Mutational analysis of a minibinder against a streptococcal NrdI-like protein

The binder covered a surface built mostly from loops, with an adjoining helix, on the putative NrdI-like protein of Streptococcus pyogenes. All structures were modeled, so every effect on binding reported here is a prediction and not a measurement.

Target sequence: MTDLTLIFISLSGNTLSFVRRLSQYLAEKHHIQTKTINIKELHHETFPVMESFVAILPTYLEGGNGIDSGKVEILTNPLGDFIAAHDNVKHCLGIIGSGNKNFNHQYCLTAKQYAKRFGFPMLGDFELRGTNADIERLAQVIVARLTADQQS

Starting binder, 72 residues: NKEILEVLKKMKEAIENGDVKEFLKLVDKFEKLNYKFIQTADGEEAEKLHRMFQNMFDSLMPEFGKKLKELQ

The predicted pose of the binder on its target:
Amino acid sequence: MTDLTLIFISLSGNTLSFVRRLSQYLAEKHHIQTKTINIKELHHETFPVMESFVAILPTYLEGGNGIDSGKVEILTNPLGDFIAAHDNVKHCLGIIGSGNKNFNHQYCLTAKQYAKRFGFPMLGDFELRGTNADIERLAQVIVARLTADQQS
Amino acid sequence: NKEILEVLKKMKEAIENGDVKEFLKLVDKFEKLNYKFIQTADGEEAEKLHRMFQNMFDSLMPEFGKKLKELQ
């Protein structure tokens, strides 16, 4: 029944809002049933994920001016730990980053770092809670990625 | 939305006091309140408030990260 899992971490509520709206949109417009996993609710537990998934995370970095410092993630590490555990990385189709453009080059930096660390593509980004246009655009990216994966 | 601003103020105080446990509780409280605000917010004024709250929240995270390193 589940075609795709959305694995995310949310601190301010923006990513949670985006994921719930994305899940609804995928079901209604693309007929893709999703399961959602909020990493914060797992309390650092990890388990194998056997279905394909997309990772979604916000950007929160230790200290920084948004220019030349502040490169280490804080409070979102459990998502990276989850992806690294149980060979889960091989089921990850890619990552979507969220950020705040007020933070200049730090915008979506953690998602870019995850893509480099784990070798999966960065599928896109959105600011804050994401607009309806962001949902539509990123749903199409996810569908394309999922279709390509199923054909390989 | 005085409640969201009060939580943000308390989060800053928790950073200044080095109270990591309290800060993390307040992050959870902020998430619940802000999520509820996001669900009901509509229009230009609400979008301005959303960005203001988020800028304030996001500005606290670097400060927390610095403080956390000092305590470890």
């Amino acid at each position: 029944m589940t075609d795709l899992t959305l694995i995310f971490i949310s601190l301010s509520g923006n990513t949670l809002s985006f994921v719930r709206r994305l899940s609804q949109y995928l079901a209604e417009k693309h007929h893709i049933q999703t399961k959602t996993i909020n990493i914060k609710e797992l309390h650092h537990e990890t388990f194998p994920v056997m279905e394909s998934f997309v990772a979604i995370l916000p950007t929160y970095l230790e200290g920084g001016n948004g220019i030349d410092s502040g490169k280490v993630e804080i409070l979102t590490n459990p998502l990276g730990d989850f992806i690294a555990a149980h060979d889960n990385v091989k089921h990850c189709l890619g990552i979507i980053g969220s950020g705040n453009k007020n933070f200049n080059h730090q915008y979506c930096l953690t998602a870019k770092q995850y893509a480099k660390r784990f070798g999966f593509p960065m599928l896109g980004d959105f600011e804050l809670r994401g607009t309806n246009a962001d949902i539509e655009r990123l749903a199409q990216v996810i569908v394309a990625r999922l279709t390509a994966d199923q054909q390989s | 939305n005085k409640e969201i601003l009060e939580v943000l103020k308390k989060m800053k105080e928790a950073i200044e006091n080095g109270d990591v446990k309290e800060f993390l509780k307040l992050v959870d409280k902020f998430e619940k309140l802000n999520y509820k605000f996001i669900q009901t917010a509509d229009g230009e004024e609400a979008e301005k408030l959303h960005r203001m709250f988020q800028n304030m929240f996001d500005s606290l995270m670097p400060e927390f990260g610095k403080k956390l390193k000092e305590l470890q």

Binder helix 2 lay along target residues Ser10 to Arg20 and formed salt bridges with target Lys40. Helix 3 ran from target Leu128 and Arg129, past Asn100 and Tyr60, to Gly63. Each step was made from, and compared with, the best design so far, called the reference. Residues belong to the binder unless assigned to the target.

Step 1. Gln54Asn + Ser59Ile, in helix 3, left predicted affinity about the same. The shorter Asn54 kept its hydrogen bond to target Asn14 but lost those to target Ser12 and Tyr60, which therefore seemed dispensable. Residue 59 only grazed target Phe103 in either form. The starting design remained the reference.

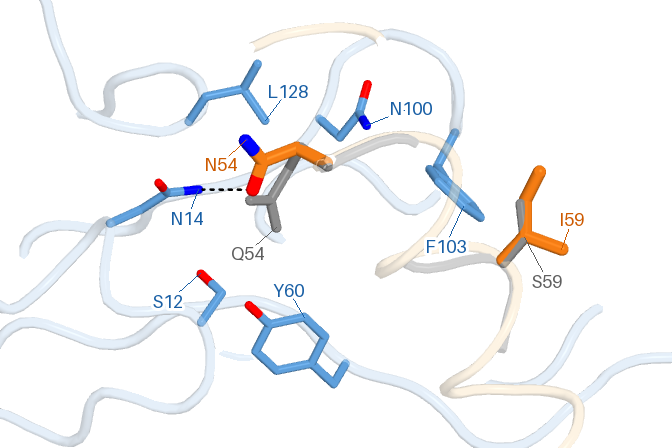
Gln54Asn + Ser59Ile, with old side chains in gray, new ones in orange, and target residues including Ser12, Asn14, Tyr60 and Phe103 in blue. In every panel, a dashed line is a polar contact in that particular model; only those that persist from model to model count as bonds in the text.

Step 2. With Glu47Asp + Pro62Lys, predicted affinity rose, and this design became the reference. Asp47 preserved the salt bridge to target Arg129. Farther along helix 3, Lys62 kept the backbone hydrogen bond with target Gly63, touched target Phe103, and hydrogen-bonded to target Gln106 and the Gly64 backbone. These contacts, or the removal of a helix-straining proline, may have helped, although the mutations were not separated here.

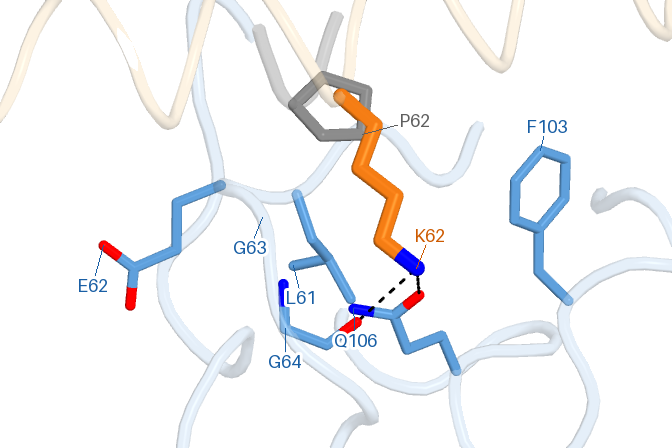
Pro62Lys beside target Gly63, Gly64, Phe103 and Gln106.

Step 3. Asp28Trp + Glu31Asn + Ile38Trp, in helix 2, had a strongly negative predicted effect. The binder moved to a different pose, with the new residues against target Tyr107, Met122, Leu123 and their neighbors. Losing the acidic partners of target Lys40, or placing a bulky indole where Ile38 had met target Ser17 and Arg129, may have disfavored the original site.

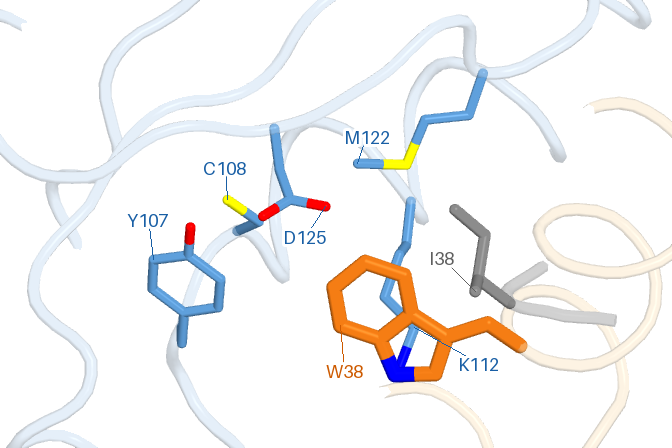
Ile38Trp near target Tyr107, Lys112 and Met122, with the old binder laid onto the new pose.

Step 4. The predicted effect of Leu24Met was neutral, and it was not kept. Both side chains rested against target Leu75, suggesting that this helix 2 position accepted either medium-sized hydrophobic residue.

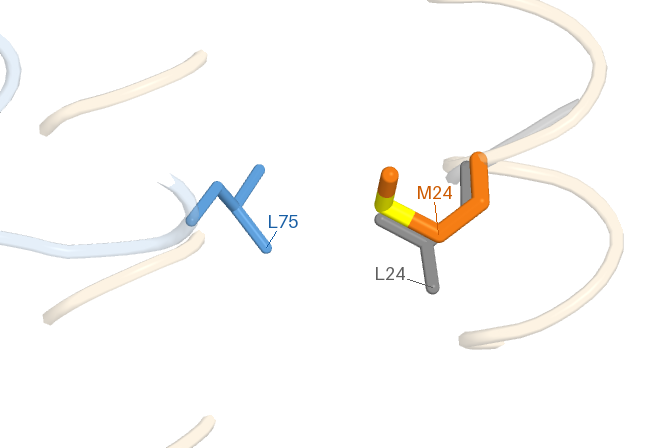
Leu24Met beside target Leu75.

Step 5. After Glu31Gly + Gln54His, predicted affinity fell. Gly31 gave up the salt bridge to target Lys40 and most of the contact with target Leu11 and Ser12, whereas His54 still hydrogen-bonded to target Asn14 and newly touched target Asn100. Glycine, which also tends to destabilize helices, was the likelier cause, though it was not tested alone.

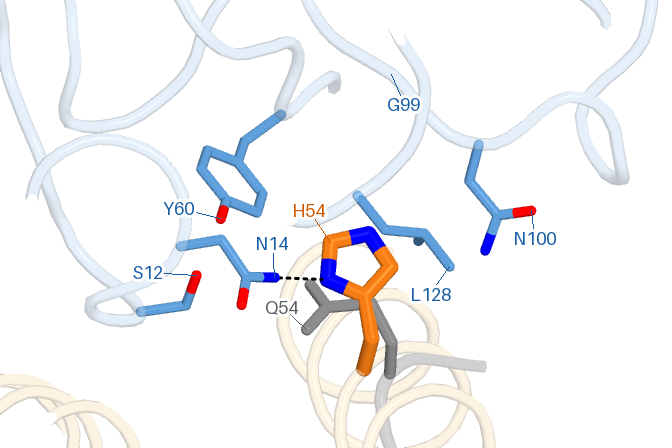
Gln54His among target Ser12, Asn14, Tyr60, Asn100 and Leu128.

Step 6. Asp47Glu made no appreciable difference to predicted affinity, and the reference stood. Either acid paired with target Arg129, so side-chain length appeared unimportant. This reversal also pointed to Pro62Lys as the source of the gain in step 2.

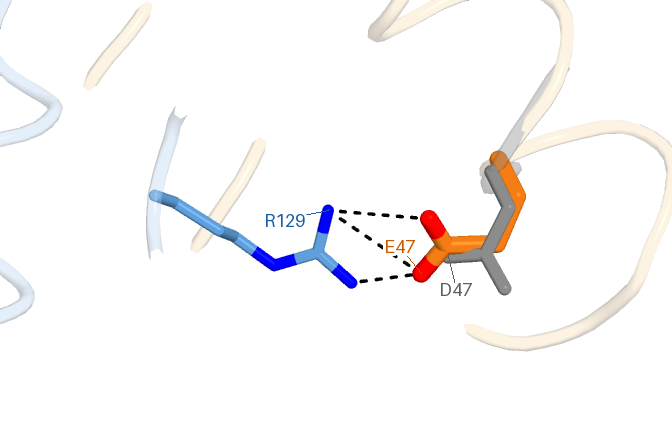
Asp47Glu beside target Arg129.

Step 7. For His50Phe + Lys62Gly, predicted affinity held level, and the pair was not adopted. Phe50 stayed against target Leu128 and Arg129 and reached target Asn14, but could not replace histidine's hydrogen bond to the Arg129 backbone. Gly62 retained only the backbone bond with target Gly63. Either the lost contacts mattered little or other changes offset them.

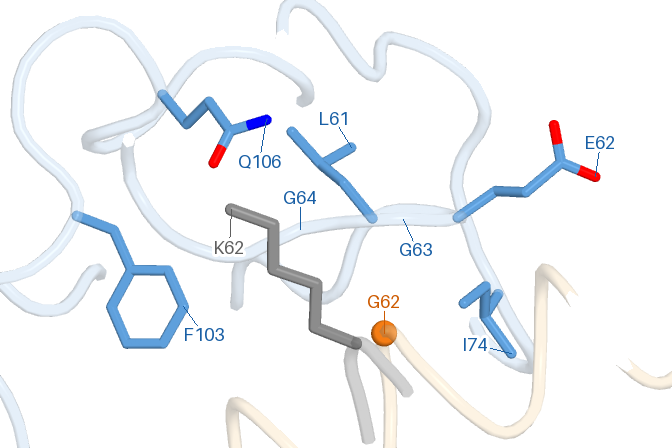
Lys62Gly with target Gly63, Gly64, Phe103 and Gln106.

Step 8. Tyr35Trp + Ala41Gln + Phe64Val had a negative predicted effect. In helix 2, Trp35 still covered target Leu16, Ser17 and Arg20, but lacked tyrosine's hydrogen bond to Arg20 and its contact with target Gly13. Loop residue 41 and helix 3 residue 64 were peripheral before and after. Loss of the tyrosine hydroxyl was a plausible cause, although the smaller Val64 could also have loosened the binder's own packing.

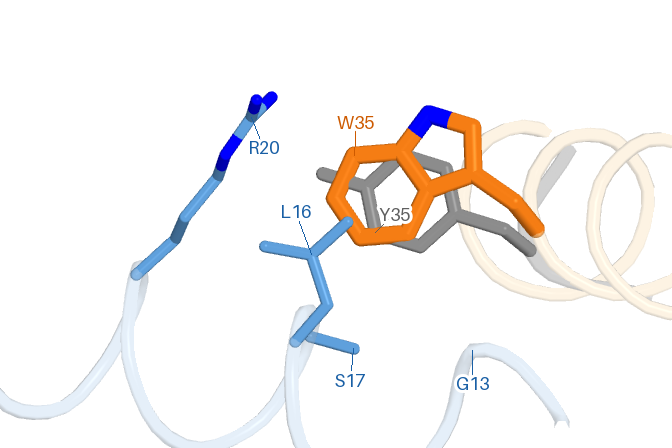
Tyr35Trp against target Gly13, Leu16, Ser17 and Arg20.

Step 9. Leu24Trp caused predicted affinity to fall. The indole met target Leu75, as leucine and methionine had, but contacts shifted elsewhere: Tyr35 left target Gly13, and Ile38 left target Ser17. The large ring probably altered how helix 2 was seated.

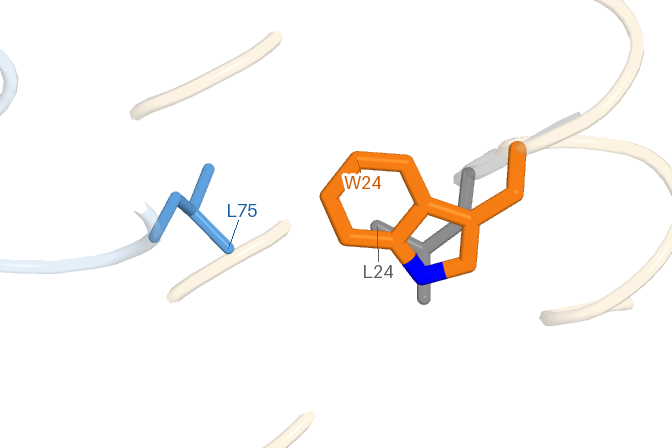
Leu24Trp beside target Leu75.

Step 10. The predicted effect of Asp47Glu + His50Phe + Asn55Thr was positive, and all three were carried forward. Thr55, in the middle of helix 3, kept the hydrogen bond to target Asn100 and added one to target Asn102. Phe50 lay against target Leu128 and Arg129 without histidine's hydrogen bond, and Glu47 maintained its salt bridge. Given the neutral results of steps 6 and 7, threonine was a likely contributor, perhaps together with phenylalanine, but no variant isolated it.

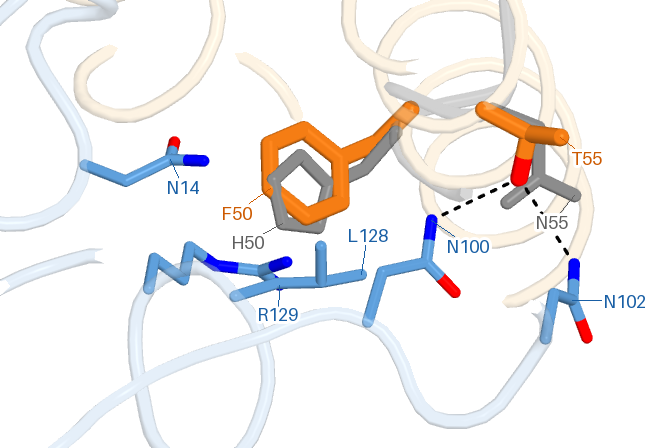
His50Phe + Asn55Thr with target Asn100, Asn102, Leu128 and Arg129.

Step 11. Met61Ile + Lys62Gly + Glu63Gln left predicted affinity essentially unchanged, so the reference was retained. Ile61 touched target Tyr60 and Ile74 but, unlike the longer methionine, missed target Leu75. Gly62 again kept just its backbone bond, and residue 63 made no lasting contact in either form. Small opposing effects could have been hidden in the combination.

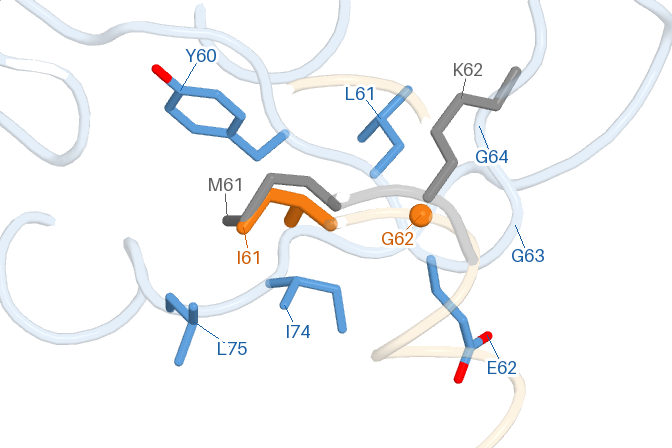
Met61Ile + Lys62Gly near target Tyr60, Gly63, Ile74 and Leu75.

Step 12. Ile38Phe + Phe50Tyr was neutral in its predicted effect and was set aside. Phe38 extended isoleucine's contacts to target Gly13, and Tyr50 added hydrogen bonds to target Asn14 and the Arg129 backbone. Meanwhile, Asn34 lost its bond to target Asn14, and Lys62 lost those to target Gly63 and Gly64, so gains and losses may have balanced.

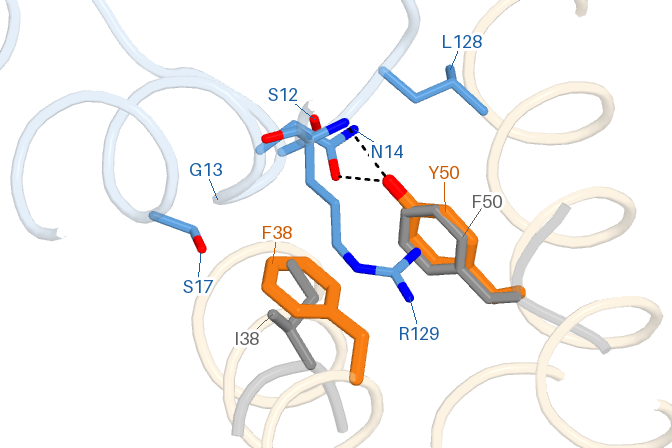
Ile38Phe + Phe50Tyr among target Gly13, Asn14, Ser17, Leu128 and Arg129.

Step 13. With Phe57Leu + Lys62Ile, predicted affinity fell slightly. Leu57 remained against target Tyr60 but no longer reached target Ser12. Ile62 touched target Gly63 and Phe103 yet made none of lysine's hydrogen bonds, including the one between backbones. Either the missing aromatic ring or a β-branched residue beside the target loop could have accounted for the small loss.

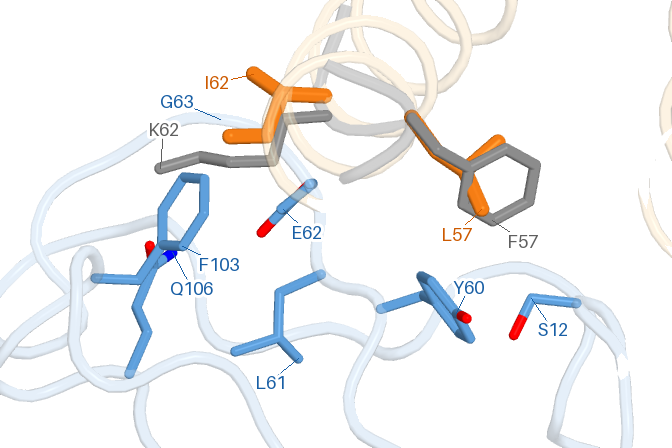
Phe57Leu + Lys62Ile with target Ser12, Tyr60, Gly63 and Phe103.

Step 14. Lys62Gly alone produced a slight rise in predicted affinity and gave a new reference. The backbone hydrogen bond with target Gly63 survived, lysine's contacts with target Glu62, Gly64, Phe103 and Gln106 disappeared, and Asp58 gained contact with target Tyr60. The lysine side chain thus appeared unnecessary, suggesting that step 2 had benefited mainly from removing proline. Glycine may have let the helix settle more easily against the loop.

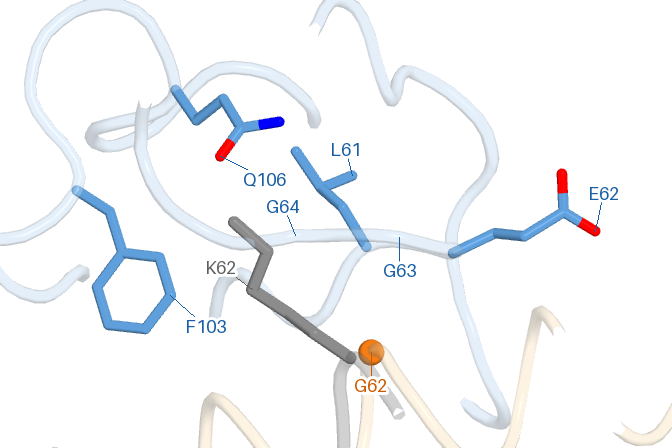
Lys62Gly beside target Glu62, Gly63, Gly64, Phe103 and Gln106.

Step 15. For Val27Ile + Phe30Leu + Asn34His, in helix 2, the predicted effect was negative. Leu30 lost phenylalanine's contact with target Ser12. His34 kept the hydrogen bond to that serine's backbone but not the one to target Asn14, while Ile27 stayed at the margin. A poorer fit around the serine loop was plausible, although Lys69 also lost its salt bridge to target Glu62, and the mutations could not be weighed separately.

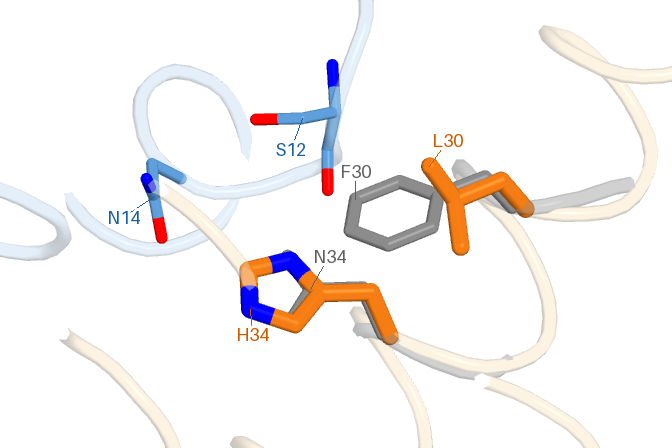
Phe30Leu + Asn34His beside target Ser12 and Asn14.

Step 16. After Phe50Ser + Gly62His, predicted affinity fell sharply. The small, polar Ser50 lost contact with target Leu128 and scarcely reached target Arg129. His62 kept the backbone bond and added contacts with target Gly64 and Phe103, much as lysine had done at little cost. Loss of the ring at position 50 was therefore the more probable cause, though it was not isolated.

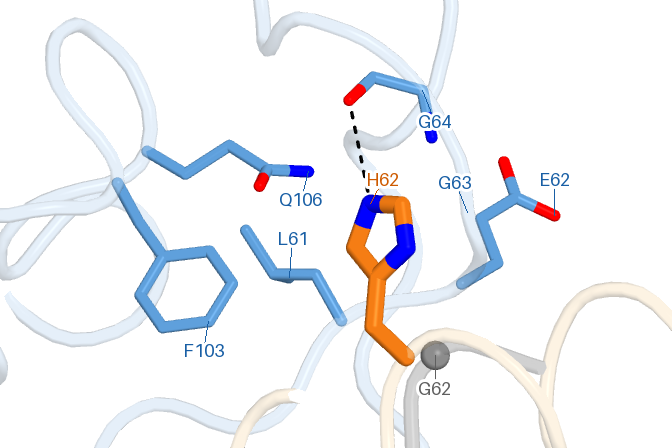
Gly62His near target Gly63, Gly64 and Phe103.

The best design overall was that of step 14, whose predicted affinity was far above that of the starting binder and whose interface was modeled with confidence. It carried His50Phe + Asn55Thr + Pro62Gly, position 47 having returned to glutamate.

Final binder: NKEILEVLKKMKEAIENGDVKEFLKLVDKFEKLNYKFIQTADGEEAEKLFRMFQTMFDSLMGEFGKKLKELQ

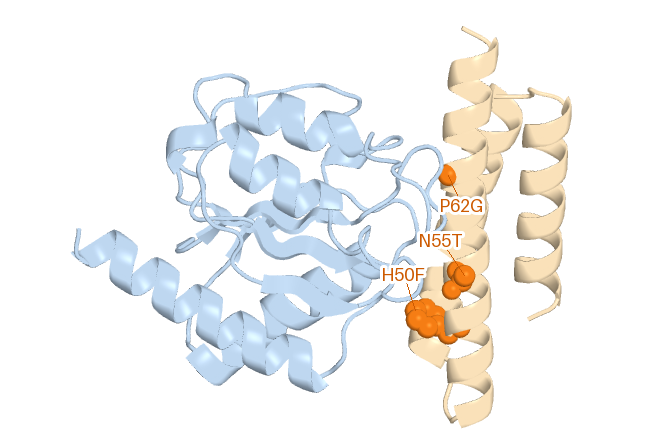
The final complex, with the target in pale blue, the binder in pale orange, and side chains that differ from the start as orange spheres.

On helix 3, the predictions favored an aromatic residue at position 50 against target Leu128 and Arg129, either acid at 47 for target Arg129, and threonine at 55 between target Asn100 and Asn102. At 62, the backbone bond to target Gly63 appeared sufficient, with glycine slightly ahead of lysine and proline less favorable. Phe57 and Met61 covered target Tyr60, and position 54 offered target Asn14 a polar partner. Arg51, Asp58 and Lys69 supplied further polar contacts but were never varied.

On helix 2, the predictions favored leucine or methionine at 24, acids at 28 and 31 facing target Lys40, Phe30 and Asn34 at target Ser12, Tyr35 at target Arg20, and isoleucine or phenylalanine at 38. They disfavored tryptophan at 24, as well as combinations that put tryptophan at 35 or 38, removed the acids facing target Lys40, or replaced the rings at 30 or 50 with smaller side chains. Because most mutations were made in groups, these preferences were most directly supported at positions 24, 47 and 62.